# Nanobody variants against a Paenibacillus DUF1292 protein

The target is a DUF1292 domain-containing protein from Paenibacillus: MADFSVENIVWTQVLRETFGESVELEDEDGRIEVYDIAAEFEVDGQGYAILVQPDRSAEEYEVLRIVKESDGSLKLATVDDDEEWENVSELYDELTFPEGDED

The starting binder is a nanobody (VHH): EVQLVESGGGLVQPGRSLTLSCAASGFAIYGKSLGWYRQAPGKQRELVAAIQGIIIAYADSVKGRFTISRDNAKNSIYLQMNSLRPEDTALYYCALADGRYLLLSADDYKYWGQGTQVTVSS

The two are predicted to dock like this:
């Protein structure tokens, strides 16, 4: 069972290694939007990428699931499950929060 | 029966443009993973561009020069190739797979067209 907490994160760059710093998403009107890859990570073996647009609010990001097969092939999908999306979103919020050096 | 037919290849000078088309028949392309791959002599088949759902991805070597597009009404995908270079010379294939994932490996695609040749040479 995946544990969506910062302690379980492994940083990755599998999308960046393949596609550089950006990917594109089609919106509901058919327009193509370019997104920068803000973060890539795995949590308990489940991979994710956080996509942002430079001229948009930091709260207007998108999430892709990254699946790496045992033969090394990669697959991408949107995160359609609201609970999964929310868990990843909350995790990313913790990651982007500047950690003070104090507790 | 599922068939993919590429067209639009040809001989062009460096710096010019071409549009490739891939017409699918036997099922609707909506919601499927589709990609353009290319293979130069003596090289392995490599990804050029892929599209599935809202996700579009390009090989780094063509980013900014090539554009994949989809027309569900015509059951077709296209590859607009601008600023062509001699190293873009290859046999270009359209590929398709069922499922909700954008597929990045050629081995994951089930259906392939016969290919259309693009030659970029002075």
């Amino acid at each position: 069972m995946a544990d969506f907490s910062v302690e379980n994160i492994v940083w990755t760059q599998v999308l960046r290694e393949t596609f550089g710093e950006s990917v594109e998403l089609e919106d509901e009107d058919g327009r193509i939007e370019v997104y920068d890859i803000a973060a890539e990570f795995e949590v308990d073996g489940q991979g994710y990428a956080i996509l942002v647009q430079p001229d948009r609010s930091a709260e207007e990001y998108e999430v892709l699931r990254i699946v790496k097969e045992s033969d090394g092939s990669l697959k991408l999908a949107t995160v359609d499950d609201d609970e999964e999306w929310e868990n990843v979103s909350e995790l990313y919020d913790e990651l982007t929060f500047p950690e003070g050096d104090e507790d | 029966e599922v068939q993919l037919v590429e067209s639009g290849g040809g001989l062009v000078q460096p710096g010019r443009s071409l549009t490739l088309s891939c017409a699918a028949s036997g099922f609707a392309i909506y919601g499927k993973s589709l990609g353009w791959y290319r293979q130069a002599p003596g090289k392995q088949r490599e990804l050029v561009a892929a599209i599935q759902g809202i996700i579009i991805a390009y090989a780094d070597s063509v980013k900014g020069r090539f554009t994949i597009s989809r027309d569900n009404a015509k059951n077709s995908i296209y590859l607009q190739m601008n600023s062509l270079r001699p190293e873009d010379t290859a046999l270009y294939y359209c590929a398709l797979a069922d499922g909700r994932y954008l597929l990045l490996s050629a081995d994951d695609y089930k259906y392939w067209g016969q290919g259309t040749q693009v030659t970029v040479s002075s």

The site combines the target's strand residues 22–26, 64–67 and 73–77 with a helical patch around its F19. The binder's CDR2 makes backbone hydrogen bonds with target E24 and E26, and its CDR3 does the same with target L74 and L76. Numbering is sequential along each chain and follows no antibody scheme.

All structures and binding effects here are computed, not measured. Each variant is built on the running best, initially the starting binder, and compared with it.

## 1. L102N

What does L102N do in CDR3?

The predicted effect is strongly negative. Binder L102 rests against target L76 and shares a backbone hydrogen bond with it, whereas the variant has no reliably modelled position on the target. Asparagine could in principle keep the backbone bond, so the likely loss is the hydrophobic contact.

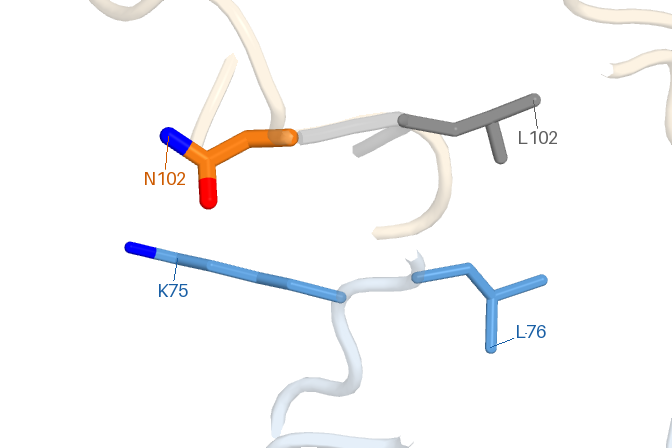
L102N laid onto the earlier design's pose, with the old side chain gray, the new one orange, and target K75 and L76 blue. Only one of the repeated predictions is pictured each time, with dashes for its possible hydrogen bonds; the text goes by what most predictions agree on, which may be fewer bonds.

## 2. I55L

How does the CDR2 mutation I55L, which exchanges one isomer for another, fare?

It scores far below the running best. Binder I55 sits among target L25, L64, L76, A77 and T78, and with leucine the complex becomes uncertain. Since size and hydrophobicity are preserved, this largely nonpolar pocket appears sensitive to where the side chain branches.

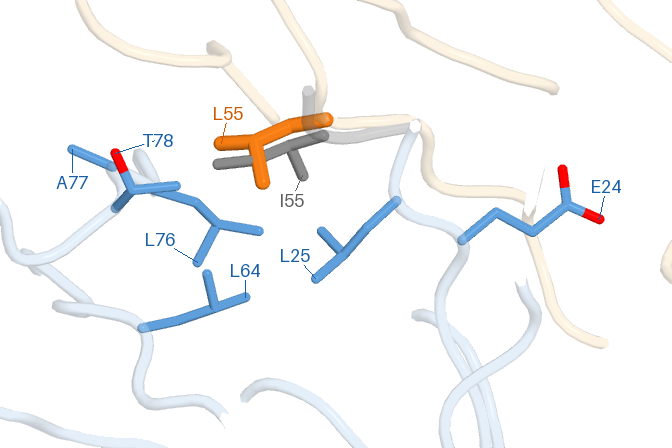
I55L among target E24, L25, L64, L76, A77 and T78.

## 3. I55M+I56V+D108L

What follows from I55M+I56V+D108L, spanning CDR2 and CDR3?

The combination is predicted to impair binding severely. Beforehand, binder I55 fills its pocket, I56 pairs with the backbone of target E24, and binder D108 lies near the like charge of target D71. The variant cannot be placed with confidence. Any relief of repulsion seems outweighed, but no single mutation can be blamed.

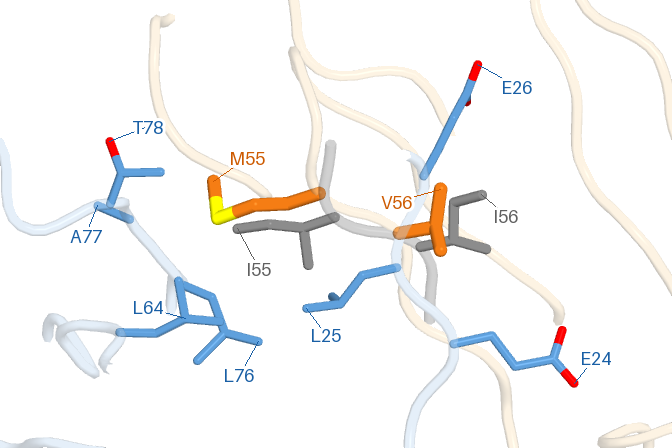
I55M+I56V with target E24, L25, E26, L64, L76, A77 and T78.

## 4. I56T

What is the effect of I56T in CDR2?

It is predicted to be highly deleterious. Binder I56 lies against target E24 as well as bonding to its backbone, and no dependable arrangement emerges with threonine. Both side chains are beta-branched and suit strands, so branching alone seems insufficient, and isoleucine's larger nonpolar surface may matter.

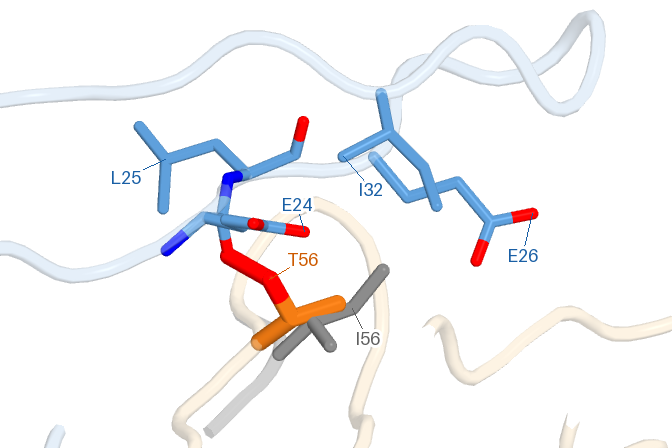
I56T beside target E24, L25, E26 and I32.

## 5. I56N+R100Y+L104Q

How does I56N+R100Y+L104Q compare with the running best?

It scores far below, with no trustworthy model of the complex. The mutations affect binder I56 at target E24, binder R100 in its salt bridge with target D80, and binder L104 against target F19, L74 and L76. Replacing two hydrophobic side chains with amides is a plausible cost, though it cannot be separated from removing the arginine.

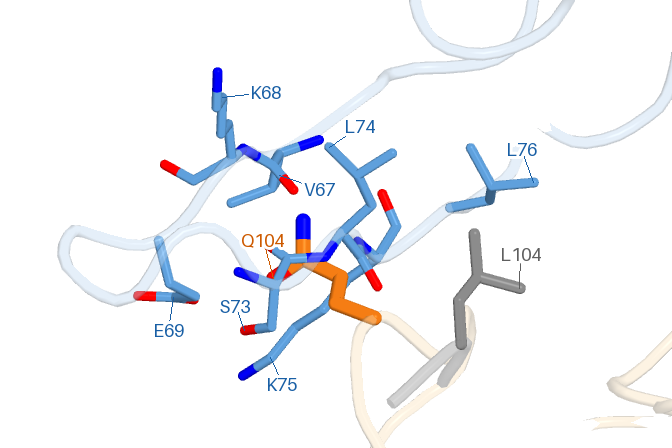
L104Q laid onto the earlier design's pose, with target V67, K68, E69, S73, L74, K75 and L76.

## 6. I54L+R100Y+Y101N

What happens with I54L+R100Y+Y101N?

The predicted effect is sharply negative. In the running best, binder I54 touches target E26 and T78, binder R100 pairs with target D80, and binder Y101 covers target V67, K75, L76 and A77. The variant's placement is unresolved. Asparagine probably cannot replace that broad aromatic surface, but either of the other mutations may contribute.

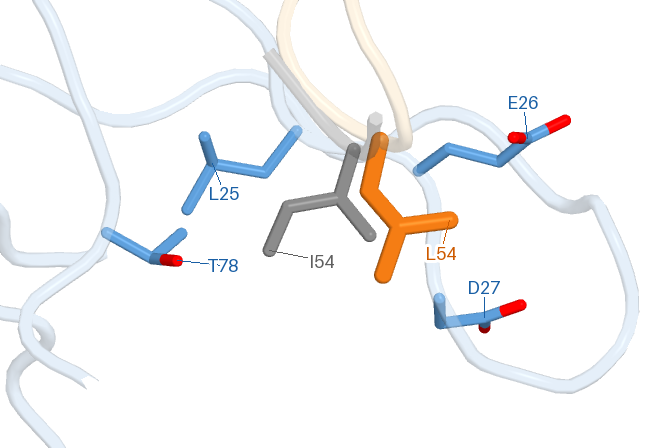
I54L laid onto the earlier design's pose, with target L25, E26, D27 and T78.

## 7. L103N

What does L103N do in CDR3?

It is predicted to improve binding and is carried forward. Binder L103 simply leans on target K75, while N103 forms a hydrogen bond with it. An amide oxygen can accept a hydrogen bond from lysine's charged tip, which likely makes asparagine the more suitable neighbour. The same substitution one position earlier faces a target leucine, whose side chain offers no such partner.

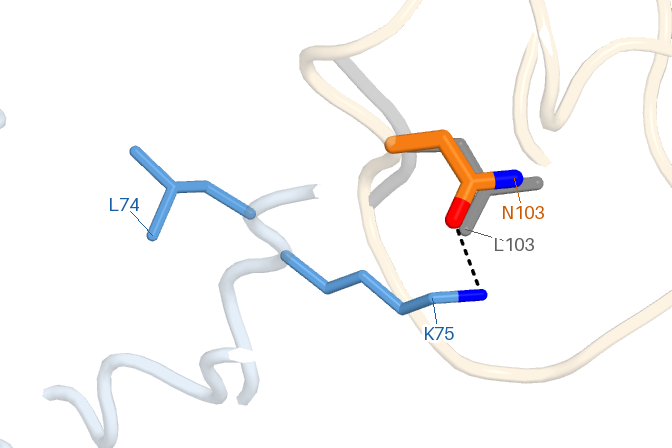
L103N beside target L74 and K75.

## 8. I55L

With N103 now in the binder, how does I55L fare?

It again scores far below the running best. This time the leucine is modelled against the same target residues as isoleucine: L25, L64, L76, A77 and T78. The contacts therefore do not explain the drop, although a poorer fit of shape is possible.

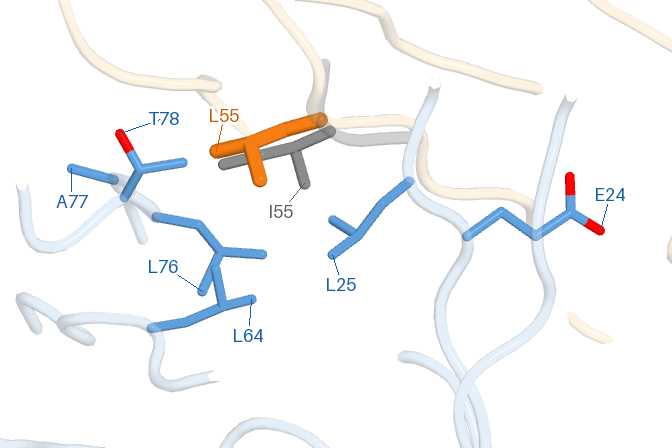
I55L with target E24, L25, L64, L76, A77 and T78.

## 9. S105T

What comes of adding a methyl group to CDR3 through S105T?

The mutation is predicted to be strongly deleterious. Binder S105 only grazes target S73 and L74, yet the threonine variant has no convincing bound arrangement. Such light contacts explain little; crowding or a changed loop conformation might be responsible.

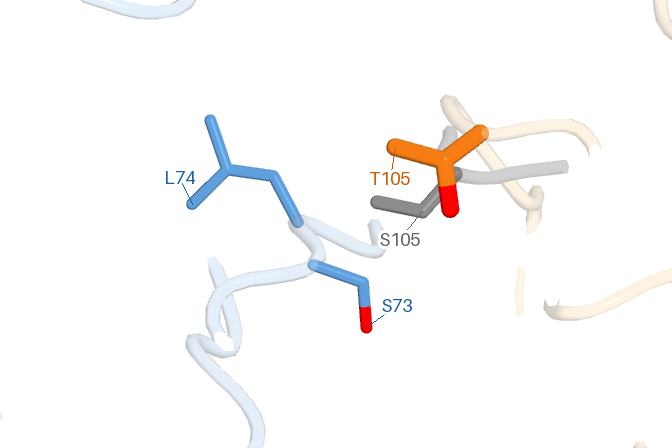
S105T next to target S73 and L74.

## 10. L102I

How does the binder respond to L102I?

Predicted binding is greatly impaired. Binder L102 meets target L76 through both close packing and a backbone hydrogen bond, and the isoleucine variant cannot be positioned reliably. Taken with L102N, this suggests that the position needs leucine's shape as well as its nonpolar character.

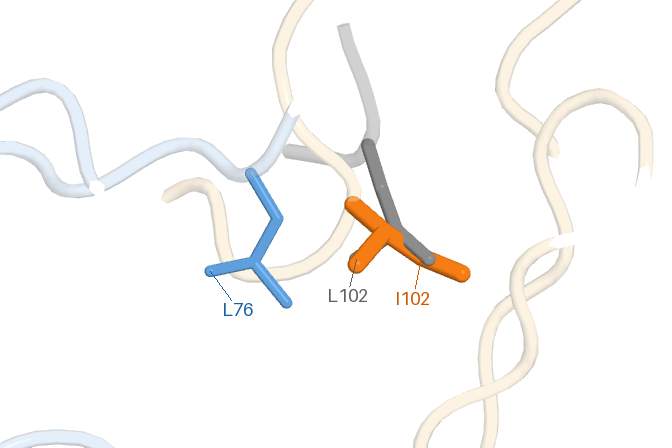
L102I laid onto the earlier design's pose, with target L76.

## 11. I56Y+A59L+D108N

Where does I56Y+A59L+D108N rank?

It scores far below the running best, and its binding geometry is uncertain. Binder I56 now touches target E24 and I32, while binder A59 brushes target T18 and F19. Binder D108, still near target D71, now has a hydrogen bond to target S73 and a salt bridge with target K75. Extra bulk in CDR2, loss of that charge pair, or both could account for the result.

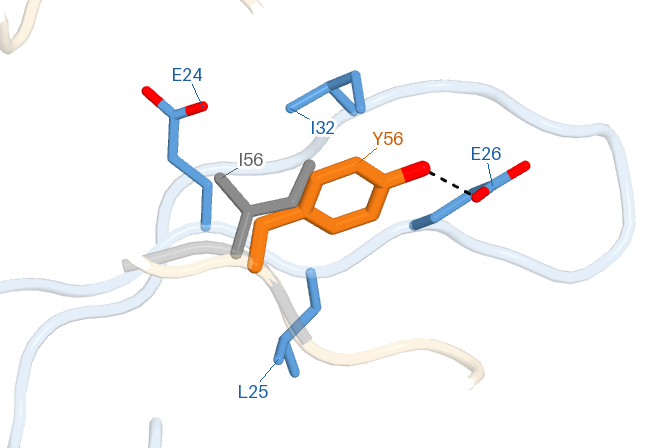
I56Y with target E24, L25, E26 and I32.

## 12. Q52L+A57V+N103L

What is the net effect of Q52L+A57V+N103L?

The predicted effect is negative. Binder position 52 makes no lasting target contact with either side chain. Binder V57 keeps alanine's contact with target F19 and adds target V23, while N103L gives up the hydrogen bond to target K75 for simple packing. That reversal of variant 7 is a reasonable suspect, but this combination does not isolate it.

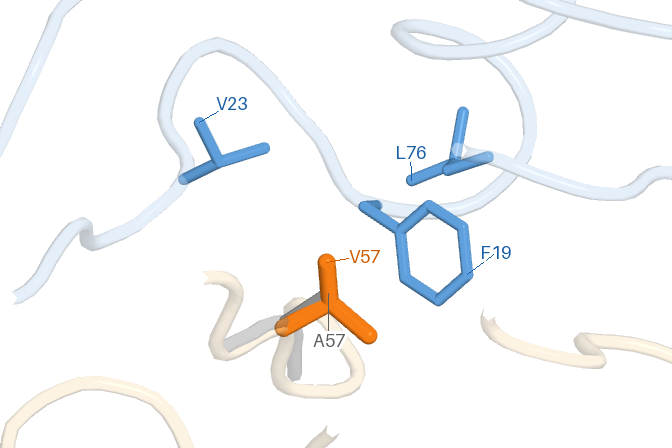
A57V with target F19, V23 and L76.

## 13. A57F

What happens when A57F puts an aromatic ring in CDR2?

It is predicted to impair binding. Binder F57 reaches target T18 as well as F19, and binder Y101 gains contact with target L76. In the binder's framework, however, L47 loses target F19 and K63 loses its hydrogen bonds to target S22. The ring may be bulky enough to push these neighbours away.

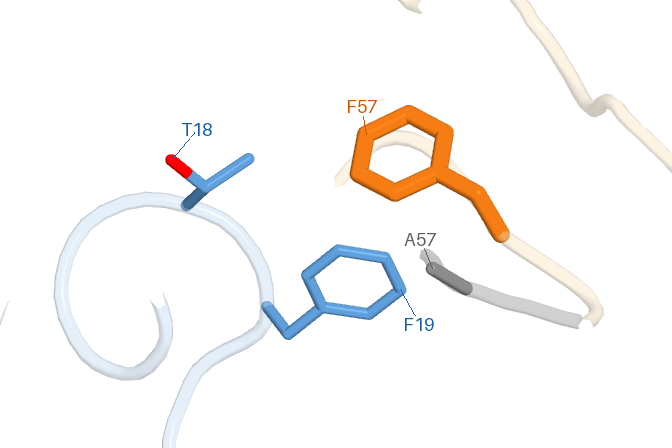
A57F beside target T18 and F19.

## 14. A57V

How does A57V fare alone?

It is predicted to be beneficial and joins the running best. Binder A57 touches target F19, and valine extends this to target V23, apparently filling a small hydrophobic space that suits phenylalanine less well. The decline in variant 12 therefore probably comes from one or both of its other mutations.

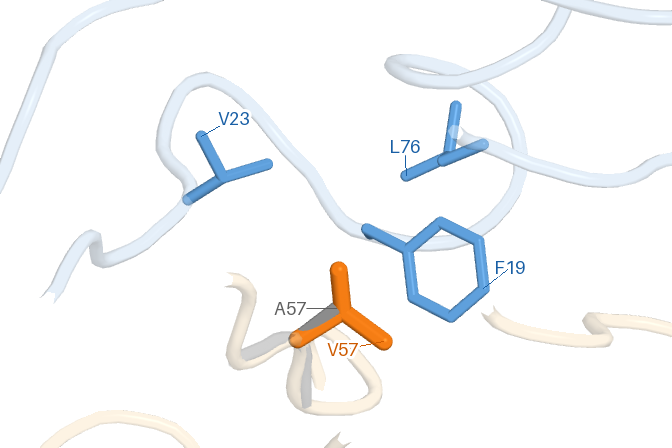
A57V among target F19, V23 and L76.

## 15. I55A+Y58N+Y101W

What results from I55A+Y58N+Y101W?

The variant scores far below the running best and yields no credible complex. Alanine shortens binder I55 in its pocket, asparagine replaces the binder Y58 ring beside target E24, and tryptophan enlarges binder Y101 against target V67, K75 and A77. An underfilled pocket would fit the sensitivity of position 55, though the three effects are entangled.

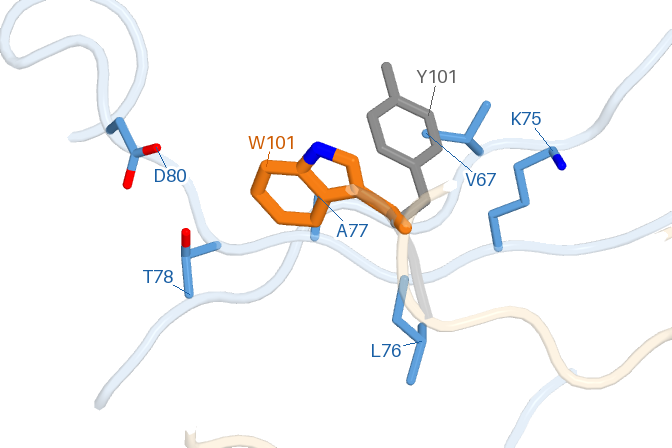
Y101W laid onto the earlier design's pose, with target V67, K75, L76, A77, T78 and D80.

## 16. D108Y

What does D108Y do in CDR3?

Its predicted effect is strongly negative. Tyrosine removes the like-charge pairing with target D71, touches target E69, D71 and S73, and hydrogen-bonds to the last two. But the salt bridge with target K75 disappears, binder S105 loses its current contacts with target S73 and the L74 backbone, and binder D60 parts from target G20. These losses seem to outweigh the new contacts.

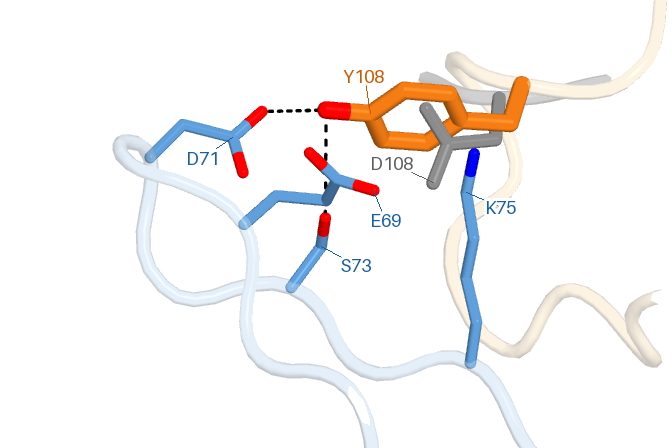
D108Y with target E69, D71, S73 and K75.

## 17. G99S+R100E+L104F

How does G99S+R100E+L104F, all within CDR3, compare?

It scores above the running best, and all three mutations are carried forward. Binder F104 keeps leucine's contacts with target F19, L74 and L76, including the backbone bond to L74, and adds target V14, L15, T18 and K75. Binder L102 also gains target F19, although binder D60 and S105 lose the same contacts as in variant 16.

Binder S99 just skims target K75, where glycine had no stable contact, and binder position 100 has no steady partner before or after this change. The ring spanning the target's helix and strand is thus the likeliest contributor, but no variant tests it alone.

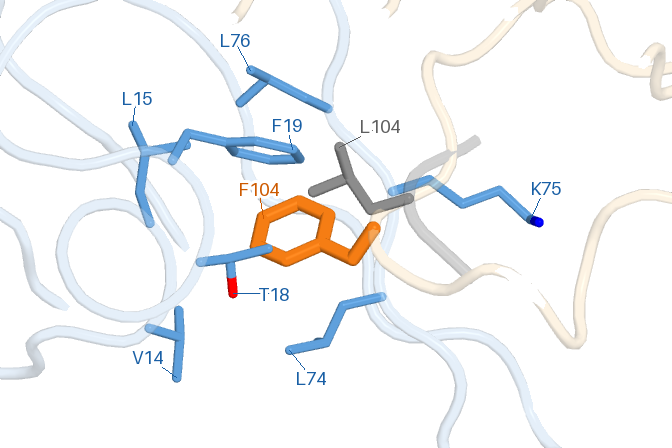
L104F among target V14, L15, T18, F19, L74, K75 and L76.

## 18. I55G

What is the effect of I55G in CDR2?

It is predicted to be severely deleterious. Binder I55 still sits among target L25, L64, L76, A77 and T78, and without its side chain no well-defined complex is obtained. Glycine presumably leaves the pocket empty and may also loosen the strand.

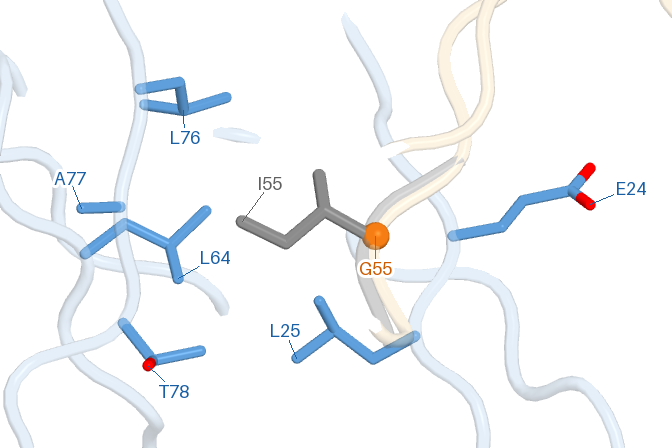
I55G laid onto the earlier design's pose, with target E24, L25, L64, L76, A77 and T78.

## What the target wants

The overall best is variant 17, which carries A57V+G99S+R100E+L103N+L104F relative to the start: EVQLVESGGGLVQPGRSLTLSCAASGFAIYGKSLGWYRQAPGKQRELVAAIQGIIIVYADSVKGRFTISRDNAKNSIYLQMNSLRPEDTALYYCALADSEYLNFSADDYKYWGQGTQVTVSS

It scores far above the starting binder, and its interface is predicted with confidence.

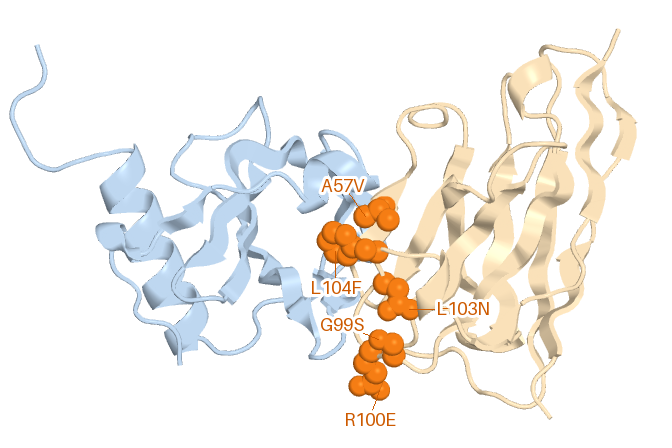
The whole final complex, with the target pale blue, the binder pale orange, and side chains that differ from the start as orange spheres.

The predictions favor a binder that pairs its backbone with two target strands: binder I54 and I56 with target E26 and E24, and binder L102 and F104 with target L76 and L74.

Around those bonds, they favor closely fitted hydrophobic side chains. In CDR2 that means isoleucine at 55 for the pocket, isoleucine at 56, and a modest valine at 57 against target F19 and V23. In CDR3 it means leucine at 102 and, on the evidence of combined mutations only, tyrosine at 101 and phenylalanine at 104.

The preferred polar residues complement the target's charges. Binder N103 hydrogen-bonds to target K75, and aspartate is favored at binder 108, although its salt bridge is not among the final contacts. The framework adds L47 against target F19, K63 bonded to target F19 and S22, and R70 paired with target E26.

The predictions argue against shrinking or reshaping binder I55, making position 56 or 102 polar, and placing a large ring at 57 or 108. Even conservative mutations such as I55L, L102I and S105T carry large predicted costs, so chemical similarity is a poor guide to what this site tolerates.